# A minibinder on the helical face of a stress-response barrel protein

Our target is a stress-response A/B barrel domain-containing protein from Lentisphaera: MKKLLFLCVVLLFVSCQSNRQPDPRIVHVVLTWLNEPTNEKHRNMVIKASEEFLKIPGVLDVGVGIPLMSDRDIVDDSFDVGIFLTFKTEEDLQAYIDHPDHQATVKLILKPLVKKIKVYDIVDL

And here is our starting minibinder, 64 residues long: DEEIREALDDFRRASRKAKSREALEELAEKAAPILMEDPDLDDEQIDEFFEHLSRGMARIASLN

The two are predicted to dock like this:
């Protein structure tokens, strides 16, 4: 009886861990408008700087590129460089925001080259 | 261009010796505008700049 009760308790702990609901995924979307939109070298610097964000702990994926131009009026293709980053949790997003490598990149590369930024944070339910 | 090459060479040498994140950031602040303002900048030079910056940041992190 005691061994059977102990086994049930152990199974409950293991089952609890294996049945955990998936954590929400955070998608951090950044749209940037360059000071000089026709300067391909500035665009490439912003793209390359954004790819380096993958090295920051907690960043699961980074996508960066240019707008897909569209004839559809609802599509806002007016930005110059689009960036998305994914995180497991909101805490991981906040750690990225506060990370010194992120802050350095913003100061050194983005602020001199980018005139406008729009940010959208999305919880993937 | 000689100005970009000199800036990248200076940044490469100094970033290898930087002992703090602040020192590395100051070095990058000197180099980056030279690259940004030069119409002769090419993609290989952009890659080189980020390689030096990334290696510098990683080395400094390993010191702490």
């Amino acid at each position: 009886m005691k061994k059977l009760l102990f086994l049930c308790v152990v199974l409950l702990f293991v089952s609890c861990q294996s049945n955990r609901q998936p954590d929400p995924r955070i998608v951090h979307v950044v749209l940037t408008w360059l000071n000089e939109p026709t300067n391909e070298k500035h665009r490439n610097m912003v793209i390359k700087a954004s790819e380096e964000f993958l090295k920051i702990p907690g960043v699961l994926d980074v996508g960066v590129g240019i707008p897909l131009m569209s004839d559809r009026d609802i599509v806002d293709d007016s930005f110059d460089v689009g960036i998305f980053l994914t995180f497991k949790t909101e805490e991981d997003l906040q750690a990225y925001i506060d990370h010194p490598d992120h802050q350095a990149t913003v100061k050194l590369i983005l602020k001199p080259l980018v005139k406008k930024i729009k940010v959208y944070d999305i919880v993937d339910l | 261009d000689e100005e970009i090459r000199e800036a990248l060479d200076d940044f490469r040498r100094a970033s290898r010796k930087a002992k703090s994140r602040e020192a590395l950031e100051e070095l990058a602040e000197k180099a980056a505008p030279i690259l940004m303002e030069d119409p002769d900048l090419d993609d290989e030079q952009i890659d080189e700049f980020f390689e030096h910056l990334s290696r510098g940041m990683a080395r400094i992190a390993s010191l702490n």

The site lies on the target's helices, where M45, L108, I109, P112 and L113 offer hydrophobic surface among charged residues such as K41, K48, E52 and D101. The binder meets it with helices 2 and 3 and the loop between them.

Every structure and outcome here is computed, with nothing measured at the bench. Each round makes its swaps in the best design so far, which we call the incumbent.

## The hydrophobic patch and the loop beside it

We begin with M36→I, D42→T and H52→Y, and against the incumbent this variant loses heavily on predicted affinity. The binder's M36 lies against target M45, I109, P112 and L113, while the other two positions hardly participate. A shorter, branched isoleucine may lack methionine's reach, but the variant has no reliable pose in which to check.

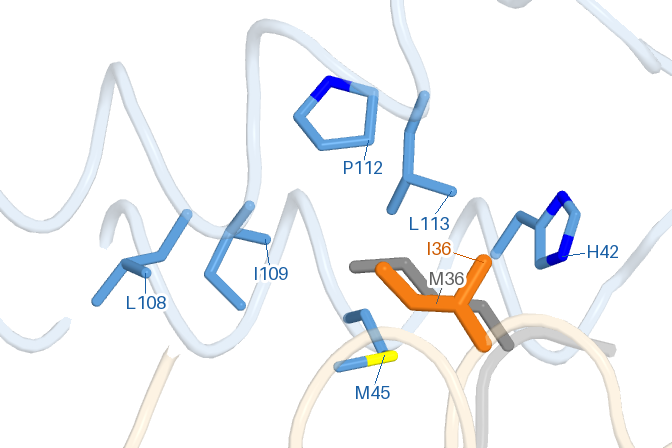
M36→I beside target M45, I109, P112 and L113, with the old side chain gray, the new one orange and target residues blue. These views use one predicted model apiece and draw its polar contacts as dashes; the discussion ignores those that don't recur across predictions.

With E29→W, L41→D and I46→Y, the modelled interaction loses much of its strength, and its placement becomes uncertain. In the incumbent, E29 pairs with target K107, while L41 and I46 both rest on target M45. Removing that salt bridge, putting a charge beside methionine or crowding the surface with tyrosine could each be costly.

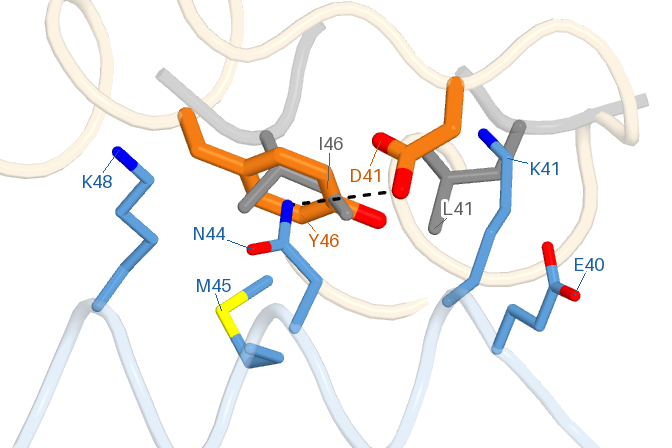
I46→Y and L41→D near target K41, N44, M45 and K48.

As for E29→L, D42→P and F50→V, predicted binding suffers badly, with no dependable pose. Notice the binder's F50: its ring spans target K48, A49, E52 and I109, a stretch probably too wide for valine. Proline may also constrain the loop.

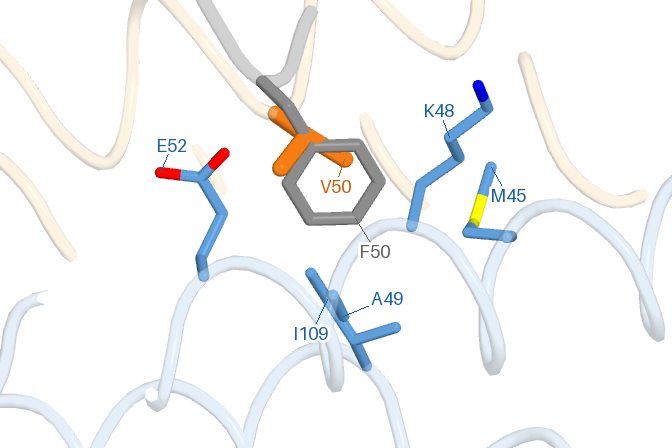
F50→V facing target K48, A49, E52 and I109.

Next come R21→K, L41→V and F50→Y, which together seem strongly unfavorable to modelled binding. They look conservative, yet the complex no longer settles convincingly. Lysine might not reproduce R21's salt bridge to target D101, valine shortens the loop's reach toward target M45, and tyrosine adds a hydroxyl to accommodate. We cannot separate these effects.

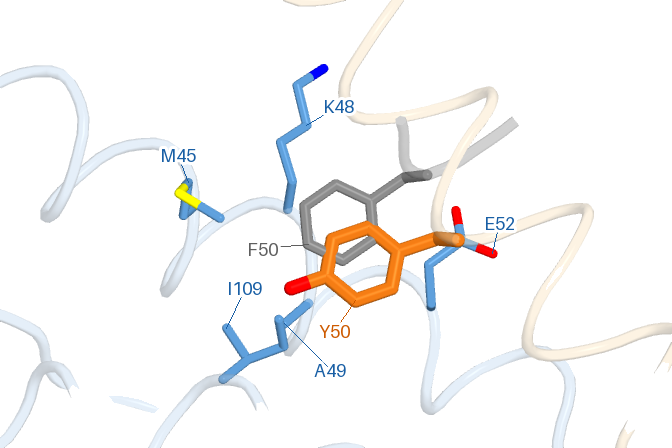
F50→Y among target M45, K48, A49, E52 and I109.

The E25→K and I46→L variant falls far behind the incumbent on predicted affinity. The binder's E25 leans on target A104, and I46 fits against target N44, M45 and K48. Perhaps the lysine-rich site disfavors another positive charge, or leucine branches in the wrong place; without a trustworthy pose, both remain guesses.

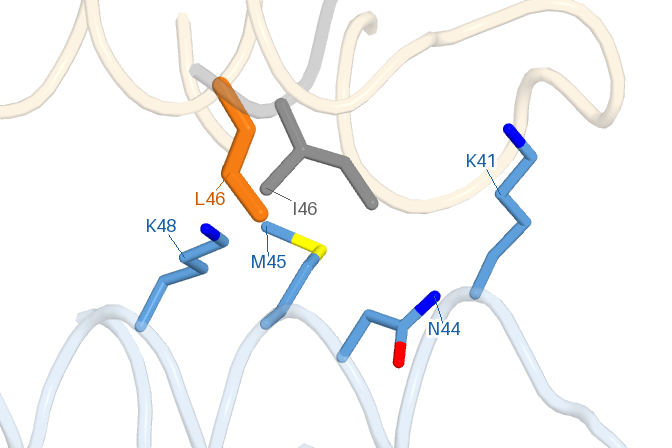
I46→L next to target K41, N44, M45 and K48.

## Along helix 3 and across to target L108

With D42→S and M57→F, the computed interaction gains a great deal of strength. Where methionine touches target D101, phenylalanine also reaches A104, plausibly because a flat ring covers more of that helix. Serine, like the aspartate it replaces, only grazes target K41. Elsewhere, binder D43 gains a salt bridge to target K41 and binder S54 a hydrogen bond to target E52, while E29 loses its pairing with target K107. Both swaps enter the incumbent.

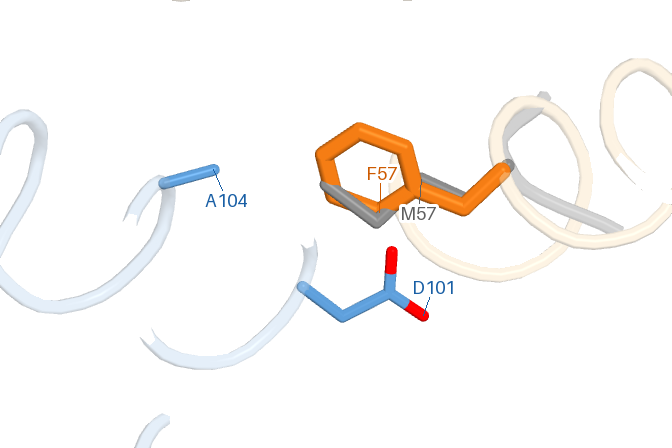
M57→F beside target D101 and A104.

When we try D43→F, I46→F and S54→V, predicted binding suffers. The new rings do find target surface, both touching M45 and K48. But D43's salt bridge to target K41 and hydrogen bond to N44 vanish, as do S54's hydrogen bonds to target E52 and K55. Binder M36 also slips off target M45. The added bulk apparently fails to repay those losses.

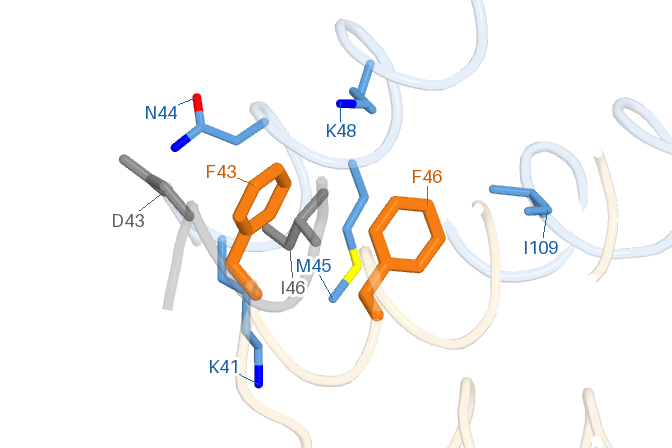
I46→F and D43→F near target K41, N44, M45, K48 and I109.

Placed in the incumbent, A14→V and E29→K appear unfavorable to computed binding. Position 14 stays off the interface, and lysine touches target L108 just as glutamate does, so the contacts leave this unexplained. Repulsion from nearby target K107 is one possibility.

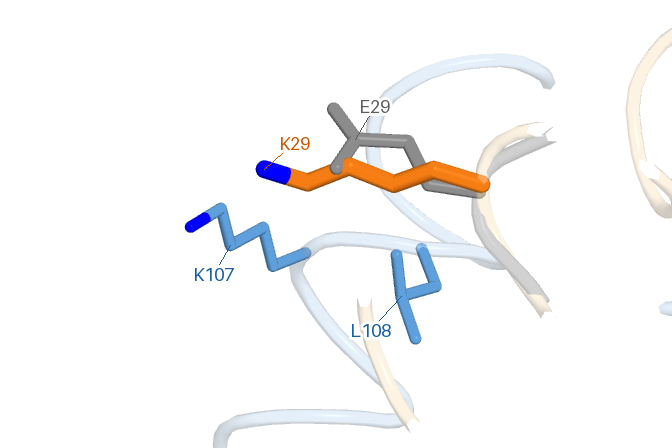
E29→K alongside target K107 and L108.

The R21→F, A28→Y and F50→L variant loses to the incumbent by a wide margin on predicted affinity, and its pose is unresolved. Phenylalanine cannot keep R21's salt bridge to target D101, tyrosine may be too big where A28 meets target L108, and leucine offers less surface than F50.

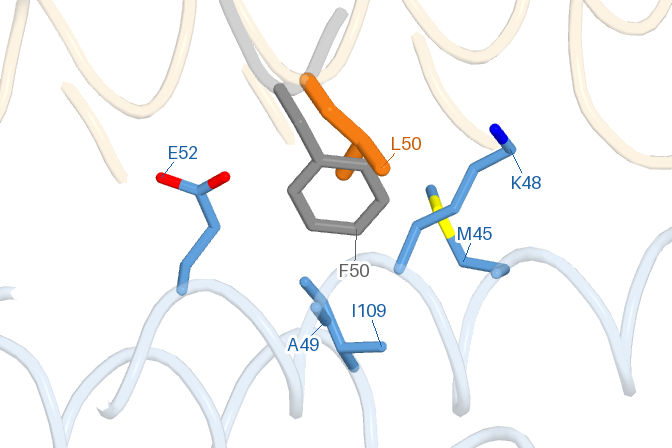
F50→L facing target M45, K48, A49, E52 and I109.

With L41→Y, S42→T and E44→D, the modelled interaction weakens sharply. Tyrosine keeps the loop's backbone hydrogen bond to target K41 and even adds a bond to that residue's backbone; the other two positions contribute little directly. However, binder D43 loses its salt bridge to target K41, I46 leaves target N44, and S54 lets go of target E52. Helix 3 may have shifted, although new contacts elsewhere make the size of the loss hard to explain.

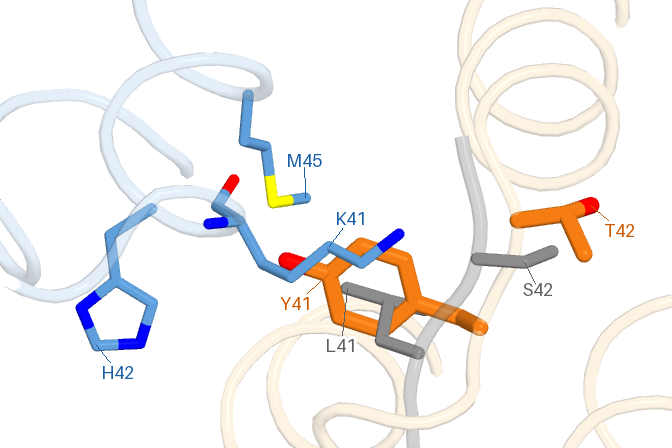
L41→Y and S42→T near target K41, H42 and M45.

In the case of A28→K and A32→V, predicted binding suffers severely, leaving no credible pose. The binder's A28 sits against target L108, and A32 just brushes L108 and I109. Small side chains probably let helix 2 approach closely, and larger ones could hold it away.

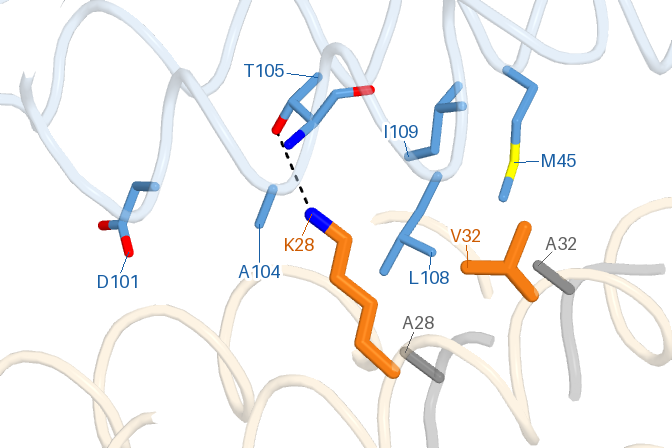
A28→K and A32→V opposite target A104, T105, L108 and I109.

It seems that F49→K, F50→I and F57→L are very unfavorable to modelled binding, and the docking is again uncertain. The incumbent's F49 and F50 both cover target I109, while F57 covers target D101 and A104. Stripping out these rings and placing a charge near I109 plausibly undermines helix 3's grip.

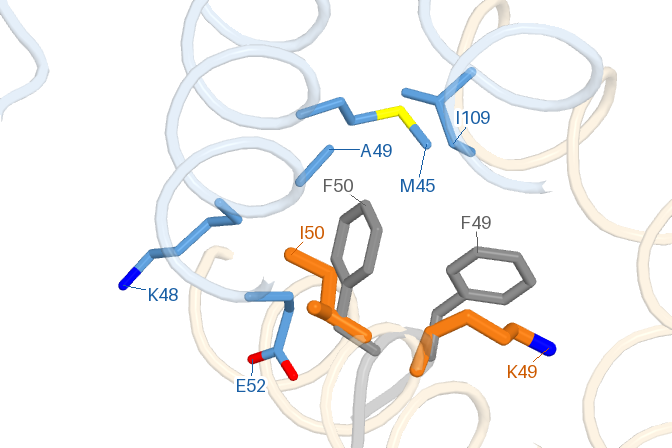
F50→I and F49→K near target M45, K48, E52 and I109, with the variant laid onto the earlier design's pose.

## The aromatic contacts and their polar surroundings

Against the incumbent, the S42→T, R55→S and F57→W variant wins on predicted affinity. Tryptophan meets the same target residues, D101 and A104, perhaps more fully. Threonine still only skims target K41, and binder position 55 has no lasting contact. Binder E25 gains target L108, while F50 loses target M45 and S54 its bond to target E52. The contacts single out no cause, and all three swaps carry forward, including a threonine we have also seen in losing combinations.

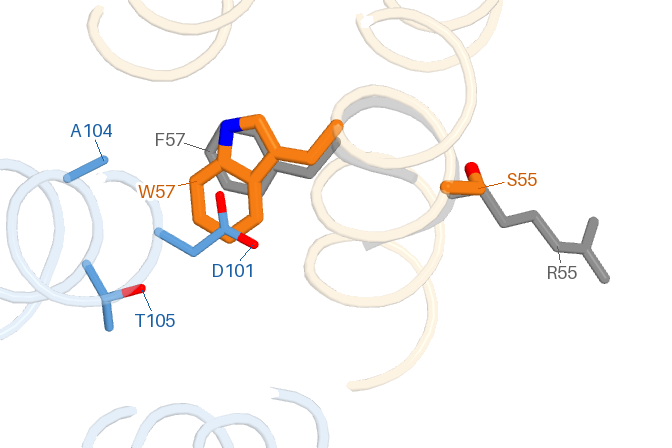
F57→W and R55→S, shown with target D101, A104 and T105.

With D1→S, D43→N and F50→Y, the computed interaction gains strength over the incumbent. Tyrosine keeps the ring's contacts and adds a hydrogen bond to the backbone of target M45. Asparagine preserves the hydrogen bond to target N44 and now rests on K48, while position 1 stays clear. All three are retained. Remember that F50→Y also appeared in a heavy predicted loss, so its companions or the surrounding design evidently matter.

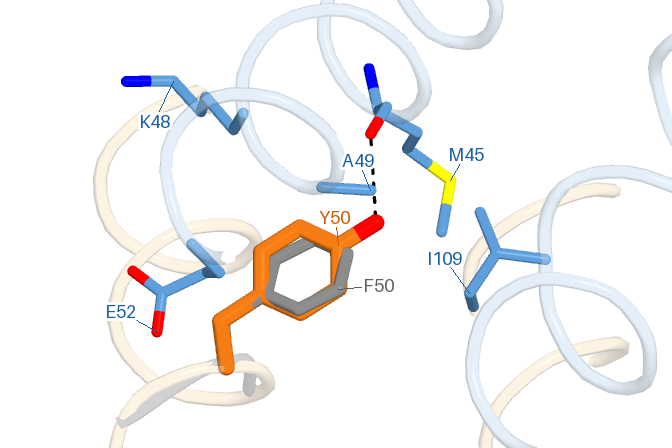
F50→Y beside target M45, K48, A49, E52 and I109.

Turning to M36→I, Y50→F and W57→F, predicted binding suffers greatly. This time we can inspect the isoleucine: it touches target H42, M45 and L113, but misses I109 and P112. Position 50 loses its hydrogen bond to target M45 and its contact with E52, while position 57 keeps its partners. This fits the idea that methionine's reach matters, though the two ring changes may share the cost.

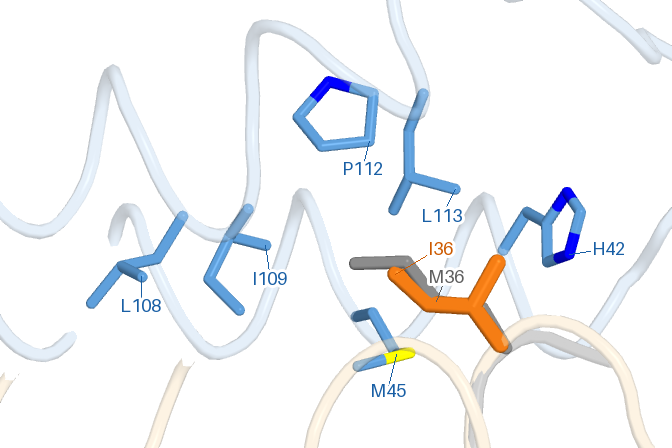
M36→I among target H42, M45, I109, P112 and L113.

Together, L35→E, L41→E and D47→Y look deeply unfavorable to modelled binding, and yield no reliable pose. Both binder leucines border target M45, an unpromising neighbor for glutamate, and tyrosine cannot supply D47's salt bridge to target K48.

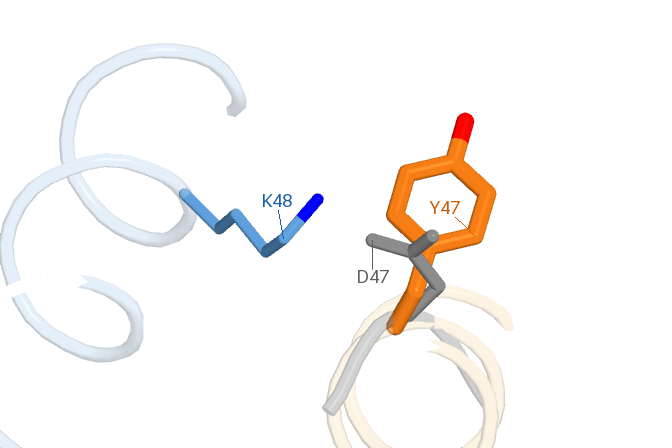
D47→Y beside target K48, with the variant laid onto the earlier design's pose.

The E29→L, D47→N and Y50→V variant trails the incumbent badly on predicted affinity. Leucine keeps the contact with target L108. Asparagine still touches target K48, but without the salt bridge. Valine reaches only target K48 and E52, giving up A49, I109 and the hydrogen bond to M45. The two helix 3 swaps therefore look the likelier causes.

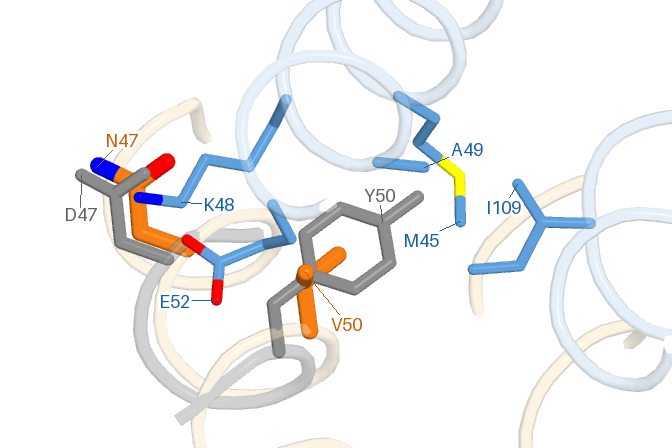
Y50→V and D47→N facing target M45, K48, A49, E52 and I109.

## The whole interface

The best design overall is the incumbent carrying D1→S, D42→T, D43→N, F50→Y, R55→S and M57→W: SEEIREALDDFRRASRKAKSREALEELAEKAAPILMEDPDLTNEQIDEFYEHLSSGWARIASLN

Its modelled interface is confident, and it is predicted to bind far better than the start.

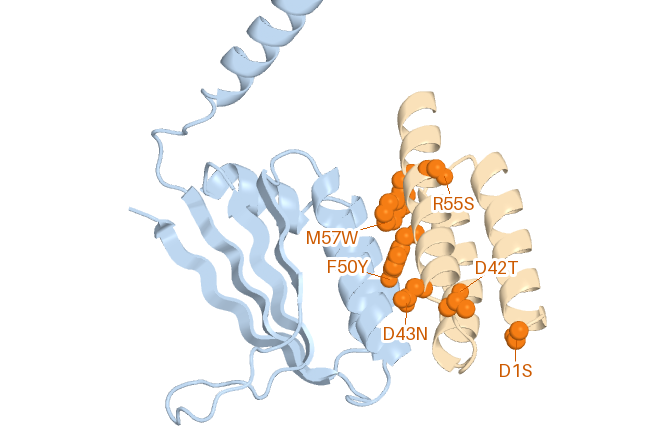
The final complex, with the target pale blue, the binder pale orange and side chains that differ from the start as orange spheres.

So what does this target want? Because the swaps always come in groups, each preference is an inference. The predictions favor a long, flexible methionine at binder position 36, spanning target M45, I109, P112 and L113, with L41 and I46 flanking M45. On helix 3 they favor aromatic rings: F49 against target I109, tyrosine at 50 reaching the backbone of target M45, and a large ring at 57, tryptophan in our best design, over target D101 and A104.

Around that core, they favor keeping binder R21 paired with target D101, D47 paired with target K48, and a hydrogen-bonding residue at 43 for target N44. Facing target L108, they favor glutamates at binder positions 25 and 29 and small residues at 28 and 32.

What they disfavor, at least in the combinations tried, is an aliphatic side chain at 50, isoleucine at 36, any replacement of L41 or I46, new charges on the hydrophobic patch, and added bulk or lysine where helix 2 lies against the target.